# Editing a nanobody against archaeal elongation factor 1-beta

The starting design is a 122-residue nanobody with no well-defined position on its target, elongation factor 1-beta from Archaea. All structures and binding effects here are computed, not measured, and may be mistaken.

Target sequence: MNGMGRLITRVKIMPADIDVNLDALVEKVKGKMPDGVQVKRYSKEPIAFGINALLLDMVMDEDTADTDSLEEGLRSIDGVGEVEIVSMSRESARL

Starting nanobody: QVQLQESGGGLVQAGDSLRLSCTTSGSLSGFLVLGWFRQAPGEEREFGASIFDDGLTYYADSVKGRFTISRDNAKNTVYLQMNSLKAEDTAVYYCAAEFSSSSSPTGGQQYWGQGTQVTVSS

Predicted complex (target, then binder):
């Protein structure tokens, strides 16, 4: 039982190279996330020059969340060029 | 209106180096991305290299390891350092720039230079 709610962390990932397949990259991310971290949804955002960014909404437990470790872990995945935390919010019922 | 002007093209021998410059009429800090494309005779324009406002760079496989894109915001100039040139690098090289379009339905406004010829003799 966690004593705190869940976080939705929106992350923007720029691919390492122009030829990175973003759908395949999402599968790599899902396979490497620690317990308690899930990809809720993703989308592709056109950036420029035919390059798309990967936009991820990730759900994680607030009491174990570590965004520095998340970013470092994401940057270690083959095909990831840059990682940016776009926003964080609580998923639990809010006022 | 943003204007881009390329320079530094010319005739060189295979194995030589050449640096292209692209000067903009406005500050580089306003662009999301700057880049170089090239078009060989009878071919479609192809991506060469790009540099984003956060410093991330992208290269086509055909130039990776040989070409380096960089920028000097103080001079409003983007560079393409081309090393170990090959005959297949012969093309007109175009500088391009795009503003962020994060939520705009029109996408980022794209700007293109007139092009500079690079000819590599074998």

Residues are numbered sequentially along each chain, not by an antibody scheme. Each candidate is made from the best design so far, called the parent, and compared with it. All edits are in the nanobody, whose three variable loops are CDR1, CDR2 and CDR3.

## F52L/Y58R

Is F52L/Y58R, a pair of edits in CDR2, worth making?

Result: Probably not; binding is predicted to fall. The binder gives up two aromatic rings, Phe52 for a smaller leucine and Tyr58 for a positively charged arginine. Neither the parent nor the candidate docks convincingly, so there are no reliable contacts to explain the drop. The starting design remains the parent.

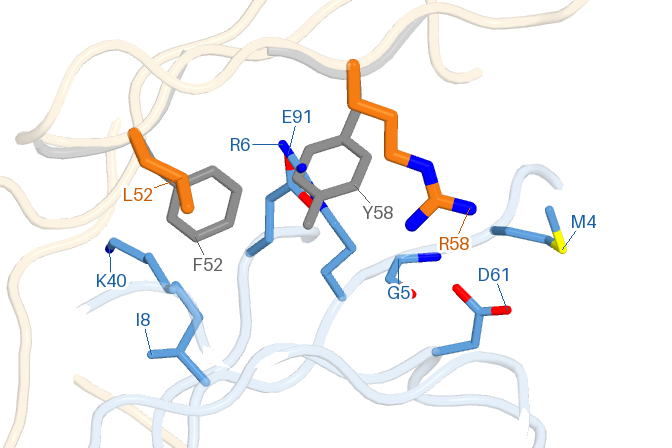
F52L/Y58R near target Arg6, Ile8 and Lys40, with the old binder laid onto the new pose; in the close-ups, old side chains are gray, new ones orange and target residues blue. In every panel, a dashed line is a polar contact in that particular model; the text counts only contacts that most of the models share.

## F52W/Y58N

Would F52W/Y58N help or hurt the interaction with the target?

Result: Hurt, according to the prediction. Tryptophan enlarges the ring at binder position 52, while asparagine replaces the ring at 58 with a short amide. The nanobody's placement is still uncertain, so the loss cannot be traced to either edit. Both are discarded.

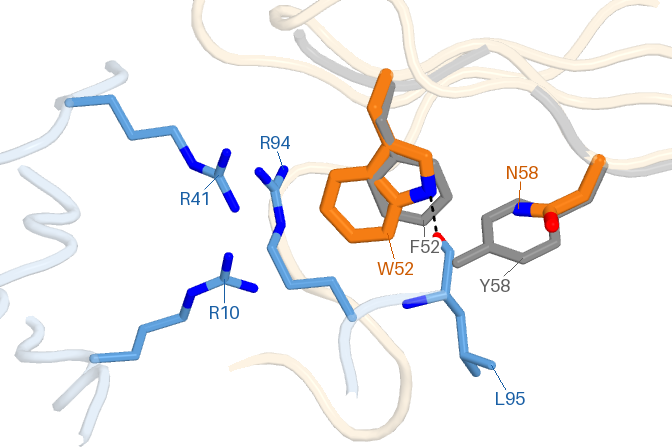
F52W/Y58N with target Arg10, Arg41, Arg94 and Leu95, the old binder laid onto the new pose.

## Y58R/S102G

Classify the effect of Y58R/S102G on binding as increased, decreased or unchanged.

Result: Decreased, as modelled. Arginine at binder position 58 now comes with a glycine in CDR3, which removes the Ser102 side chain and allows more backbone freedom. Again no dependable interface forms to show what matters, and the parent stays.

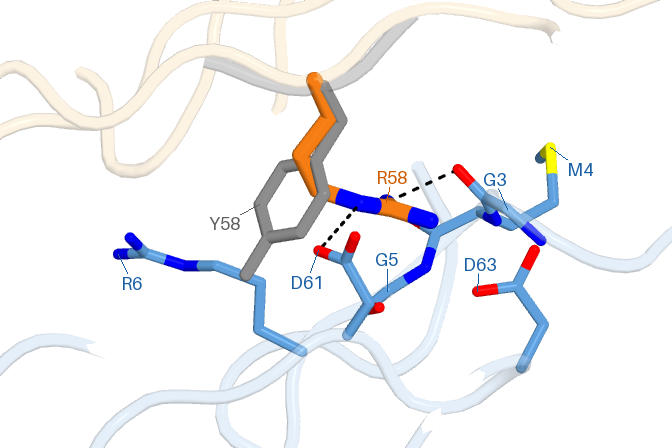
Y58R near target Met4, Arg6, Asp61 and Asp63, the old binder laid onto the new pose.

## Y58T/A96Y

Does the Y58T/A96Y candidate retain, exceed or fall short of the parent's predicted binding?

Result: It falls short in the prediction. The binder loses a ring in CDR2 and gains one at the base of CDR3, still without a settled pose. Every candidate so far has removed Tyr58, which hints at its value, but each has carried a second edit too. The starting design is kept.

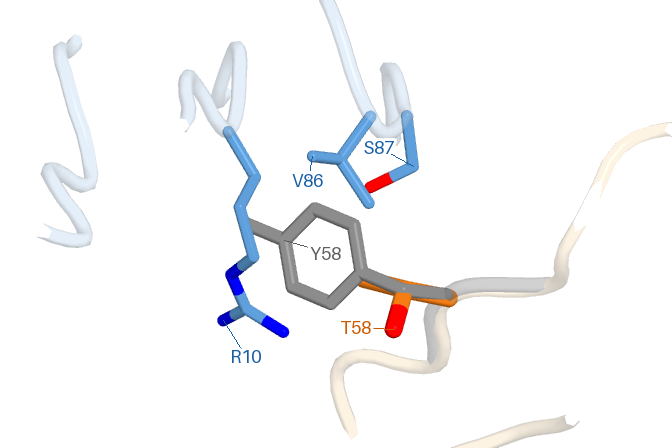
Y58T near target Arg10, Val86 and Ser87, the old binder laid onto the new pose.

## L34V/E98V

In your opinion, does L34V/E98V push the predicted affinity up or down?

Result: Up, and by a large predicted margin. The nanobody now takes a well-defined pose. Its Val98, in CDR3, packs against Phe49 in a target loop, and its Val34, in CDR1, grazes the same ring.

Glutamate is costly to bury against an aromatic face, whereas valine offers a compact, nonpolar surface. That makes E98V a plausible cause, although the shorter side chain at 34 may also help and the edits are not tested separately. This candidate becomes the parent.

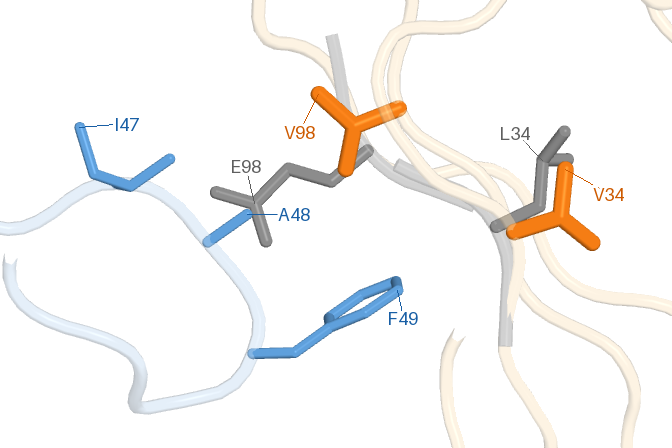
L34V/E98V beside target Ile47, Ala48 and Phe49.

## V34E/S50G

Suppose the binder takes V34E in CDR1 and S50G in CDR2. Is that worthwhile?

Result: Probably not; a steep fall in binding is predicted. In the parent, the binder's Val34 and Ser50 both lightly touch target Phe49, and the candidate has no reliable pose. Glutamate brings a charge toward a nonpolar contact, while glycine removes a small supporting side chain. Either could disturb the fit around the ring, and neither is kept.

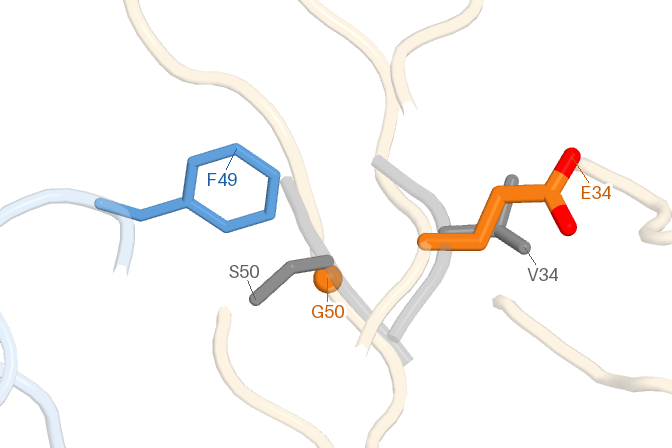
V34E/S50G around target Phe49.

## V33G/L56V

Is V33G/L56V likely to help or hurt the interaction?

Result: Hurt, and the predicted loss is large. The parent's Val33, in CDR1, packs against target Phe49, while its Leu56, in CDR2, lies against Met14 and Gly81 in the target's strands. Glycine removes the first side chain and valine shortens the second. The defined pose disappears, probably because nonpolar packing is thinned, though each edit's share is unknown. The parent is unchanged.

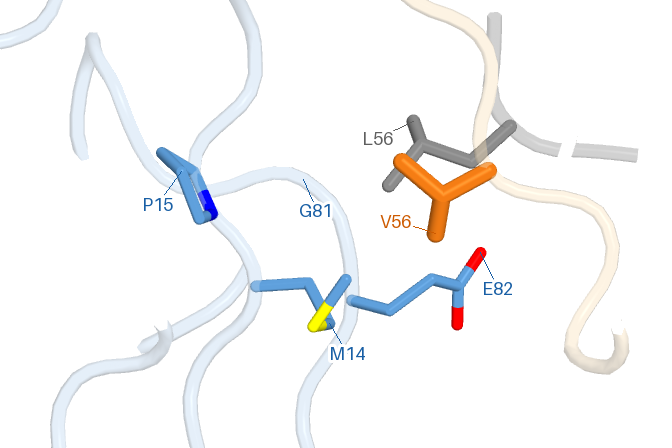
L56V beside target Met14, Pro15, Gly81 and Glu82.

## S103G

Is binding increased, decreased or unchanged by S103G in CDR3?

Result: Essentially unchanged, as predicted for the pair of designs. Neither serine nor glycine at binder position 103 makes a lasting contact with the target, so there appears to be little to lose or gain. The parent keeps Ser103.

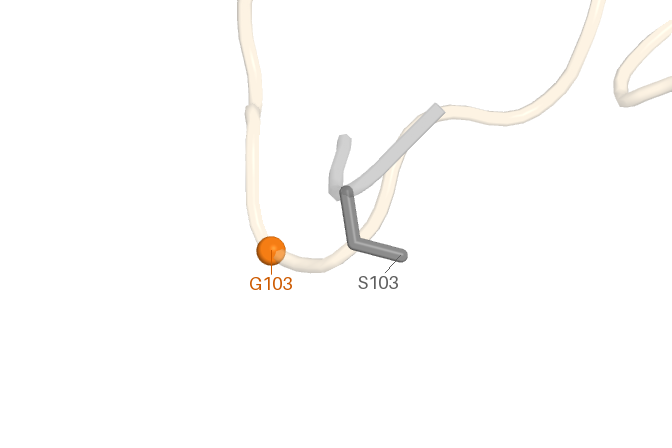
S103G, the old binder laid onto the new pose, with no target residue close enough to draw.

## Q110T

Determine whether Q110T, in CDR3, retains, exceeds or falls short of the parent's binding.

Result: It is predicted to exceed it. Threonine at binder position 110 only brushes target Phe49, as glutamine did. The gains appear elsewhere: the binder's framework Phe47 now packs against target Phe49, and its Leu56 extends its packing to target Glu82. The shorter, branched side chain may let the nanobody seat more closely, an indirect effect. Q110T joins the parent.

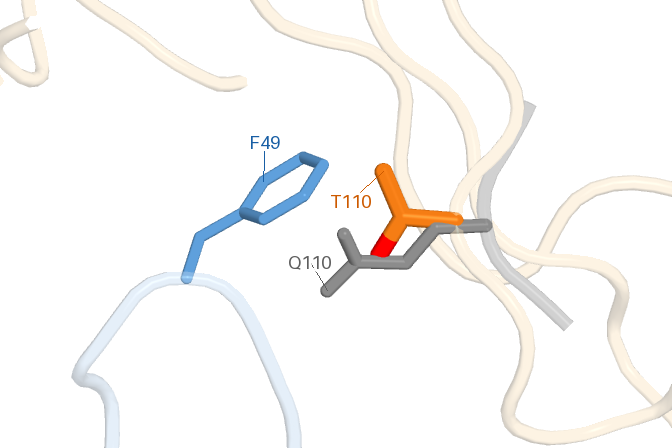
Q110T beside target Phe49.

## P105S

Which way would you expect P105S, in CDR3, to move the affinity?

Result: Down, in the model. Binder position 105 has no sustained target contact with either residue, yet the binder's Leu56 loses its packing against target Glu82. Proline restricts the backbone, so replacing it may loosen CDR3 and shift how the nanobody sits. A residue can apparently matter without touching the target. Pro105 stays.

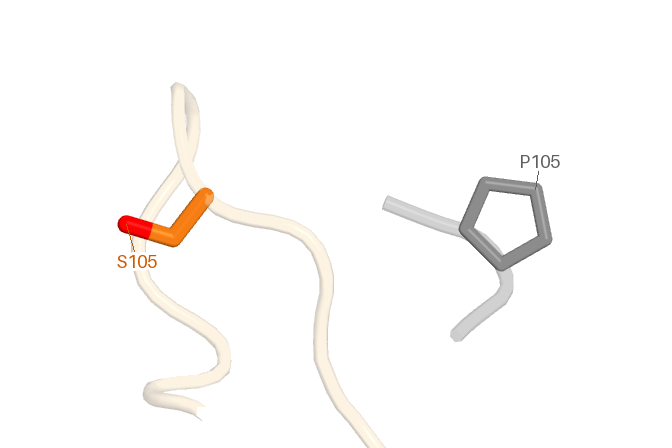
P105S, the old binder laid onto the new pose, with no target residue near enough to show.

## T110E

Would T110E be worth adding to the binder?

Result: Probably not; weaker binding is expected. Glutamate at 110 still just grazes target Phe49, but the salt bridge between the binder's framework Lys64 and target Asp19 is lost. Glutamine and glutamate are both longer than threonine and both fare worse here, so a compact side chain may seat the binder better. The added charge could also be unwelcome near the ring. Thr110 is retained.

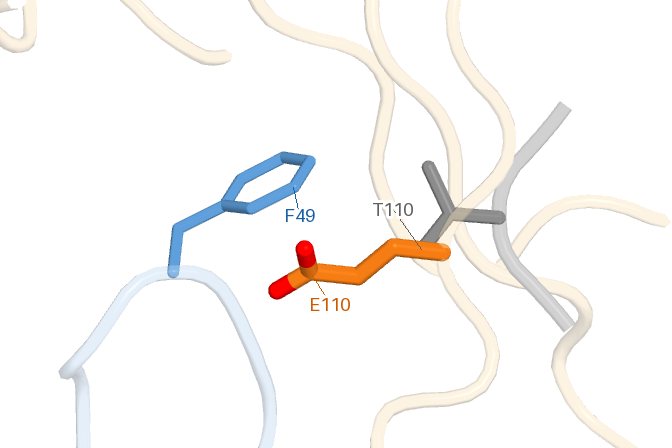
T110E next to target Phe49.

## F52Q/Y58T

Does F52Q/Y58T help or hurt the interaction with the target?

Result: It is predicted to hurt greatly. The parent's Phe52 packs against target Met14, Ile47 and Ile51. Its Tyr58 lies against target Pro15, Asp17, Ile18 and Ile51, and hydrogen-bonds to the backbone of Pro15.

With glutamine and threonine in their places, no convincing pose remains. Glutamine is a poor substitute for a ring on a nonpolar patch, and threonine probably lacks tyrosine's reach. The two losses cannot be separated, and both rings stay.

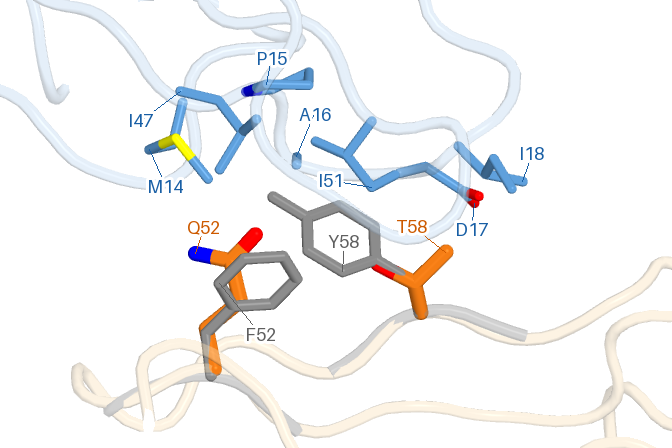
F52Q/Y58T with target Met14, Pro15, Asp17, Ile18, Ile47 and Ile51, the candidate laid onto the parent's pose.

## A97V/V98W

Classify binding after A97V/V98W, both in CDR3, as increased, decreased or unchanged.

Result: Sharply decreased, by prediction. In the parent, the binder's Ala97 skims target Phe49 and its Val98 packs against it. Both edits add bulk, tryptophan especially, and the nanobody loses its defined placement. Crowding of the space that receives Phe49 is a likely reason: being nonpolar does not seem sufficient if the size no longer fits. The edits are dropped.

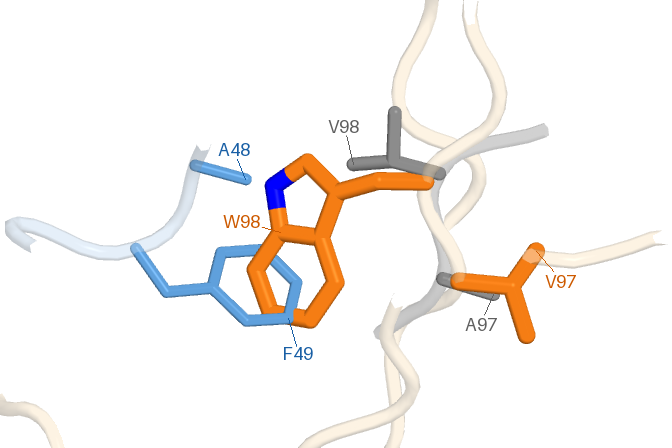
A97V/V98W with target Ala48 and Phe49, the candidate laid onto the parent's pose.

## D54T/G108R

Does the D54T/G108R candidate match, exceed or fall short of the parent in binding?

Result: It exceeds the parent in the prediction. The binder's Asp54, in CDR2, only grazed target Met14 and Glu82, whereas Thr54 packs against Glu82 and hydrogen-bonds to it. A neutral hydroxyl plausibly suits that carboxylate better than another negative charge does.

In CDR3, Gly108 had no lasting contact, but the long Arg108 reaches the backbone of target Ile47 and forms a hydrogen bond. Either edit or both could supply the gain, and both are carried forward.

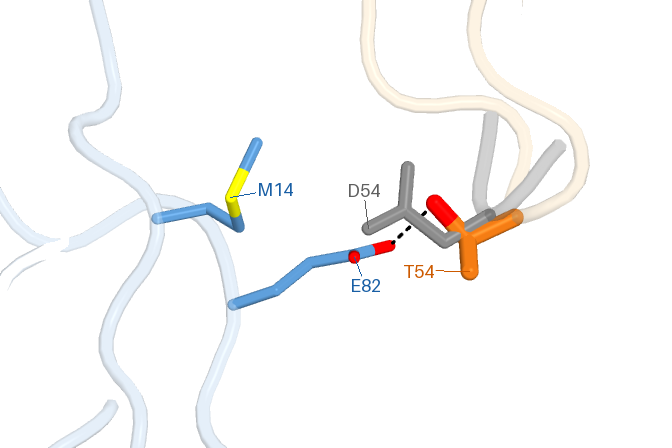
D54T beside target Met14 and Glu82.

## L32S/Y59L

What is your view of L32S/Y59L: does affinity go up or down?

Result: Down, as computed. The binder's Leu32, in CDR1, lightly touches target Ile47, a contact that serine gives up. Its Tyr59, in CDR2, brushes target Asp17 and Ile18, while leucine reaches only Ile18. These peripheral contacts may add up, or the original residues may support their loops. The parent stands.

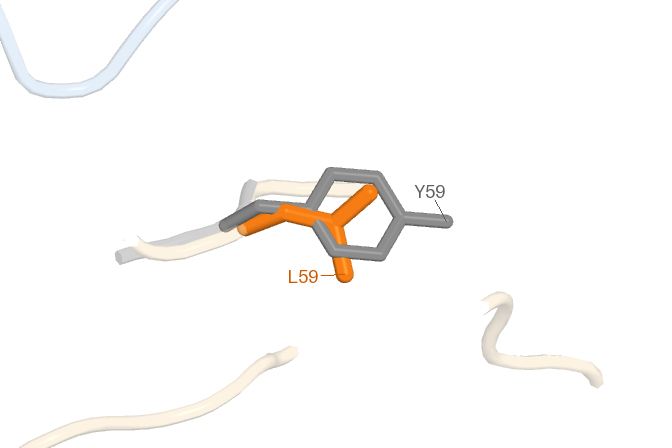
Y59L, with no target residue close enough to draw.

## L56N

Is L56N, in CDR2, worth trying on the binder?

Result: Probably not; binding is predicted to drop a long way. The binder's Leu56 packs against target Met14, Gly81 and Glu82, but Asn56 makes only glancing contact with them. The binder's Tyr58 also loses its packing against Met14.

This single edit isolates the importance of position 56. Asparagine is shaped much like leucine but is polar, which suggests that the patch needs a nonpolar surface. Leu56 is kept.

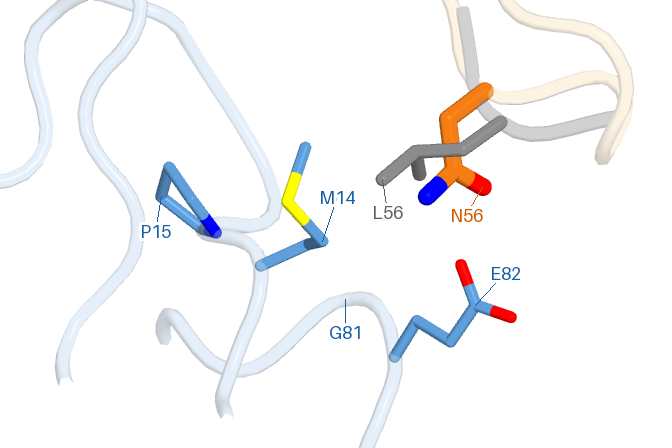
L56N against target Met14, Pro15, Gly81 and Glu82.

## V34F/A97L

Would V34F/A97L help or hurt at the interface?

Result: Hurt, the prediction says. The binder's Phe34 touches target Phe49 as lightly as Val34 did, and Leu97 loses the slight contact that Ala97 had with that ring. The extra bulk buys no new packing and may instead distort the bases of CDR1 and CDR3. The parent keeps its smaller residues.

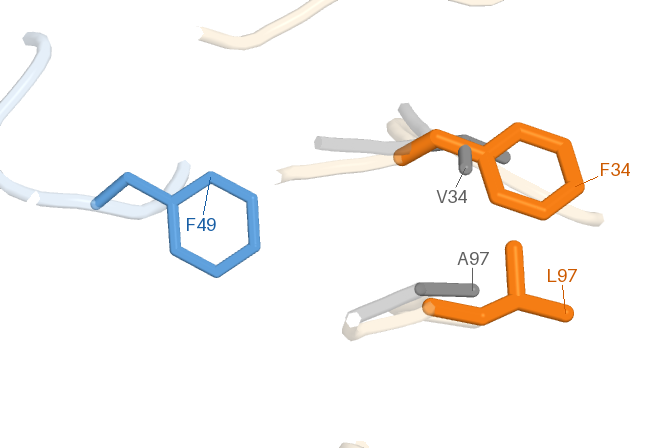
V34F/A97L around target Phe49.

## G30S

Should the effect of G30S, in CDR1, be classed as increased, decreased or unchanged binding?

Result: Unchanged, or nearly so, in the model. Binder position 30 makes no persistent target contact as glycine or serine, and the loop seems to tolerate a small side chain. With no clear gain, the edit is not adopted.

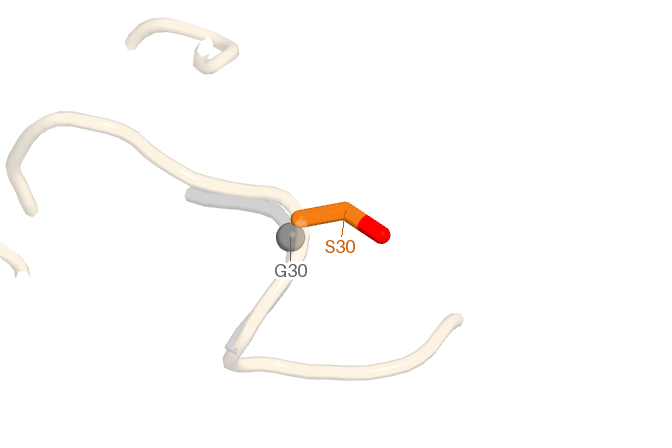
G30S, with no target residue near enough to show.

## T54E

Determine whether T54E, in CDR2, retains, exceeds or falls short of the parent's binding.

Result: It is predicted to fall short. The binder's Thr54 hydrogen-bonds to target Glu82 and packs against it. Glu54 loses the bond and only skims Met14 and Glu82, much as Asp54 did. Both acids probably suffer from facing a like charge. This supports threonine at 54, though it does not reveal how much Arg108 contributes. Thr54 stays.

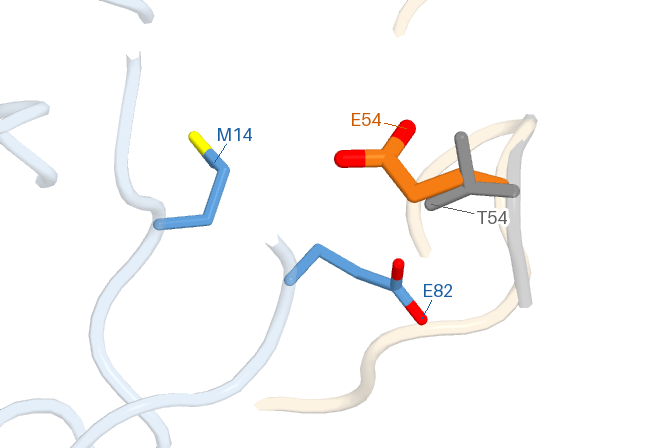
T54E beside target Met14 and Glu82.

## The best design and what the target favors

The best design carries L34V/D54T/E98V/G108R/Q110T. It has a well-defined modelled interface and is predicted to bind far better than the starting nanobody.

Final nanobody: QVQLQESGGGLVQAGDSLRLSCTTSGSLSGFLVVGWFRQAPGEEREFGASIFDTGLTYYADSVKGRFTISRDNAKNTVYLQMNSLKAEDTAVYYCAAVFSSSSSPTGRQTYWGQGTQVTVSS

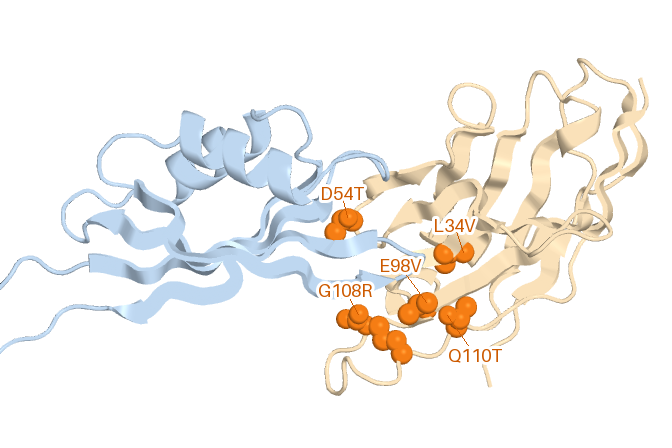
The whole final complex, with the target pale blue, the binder pale orange and the side chains that differ from the start as orange spheres.

The predictions favor a snug, largely nonpolar pocket for target Phe49. The binder builds it from Val33, Ser50, Ala96 and Val98, together with framework Phe37 and Phe47. Compact residues are preferred around this pocket, including Val34, Ala97 and Thr110. Candidates that add bulk at 34, 97 or 98, or glutamate at 34 or 110, fare worse, although most of this evidence comes from paired edits.

They also favor aromatic and aliphatic side chains over the patch around target Met14. The binder's Phe52 covers Met14 and Ile47, and its Leu56 covers Met14, Gly81 and Glu82. Its Tyr58 spans Met14, Pro15, Asp17, Ile18 and Ile51 while hydrogen-bonding to the Pro15 backbone.

Polar contacts complete the modelled interface. Binder Thr54 offers a neutral hydroxyl to target Glu82, Arg108 bonds to the backbone of target Ile47, and Lys64 forms salt bridges with target Asp17 and Asp19. The binder's Asp61 sits near the like charge of target Asp19, a possible weakness that remains untested.

Binder positions 30 and 103 tolerate glycine or serine. The predictions advise against an acid at 54, a polar residue at 56, removing the rings at 52 and 58 together, and giving up Pro105, which appears to support the fit without touching the target.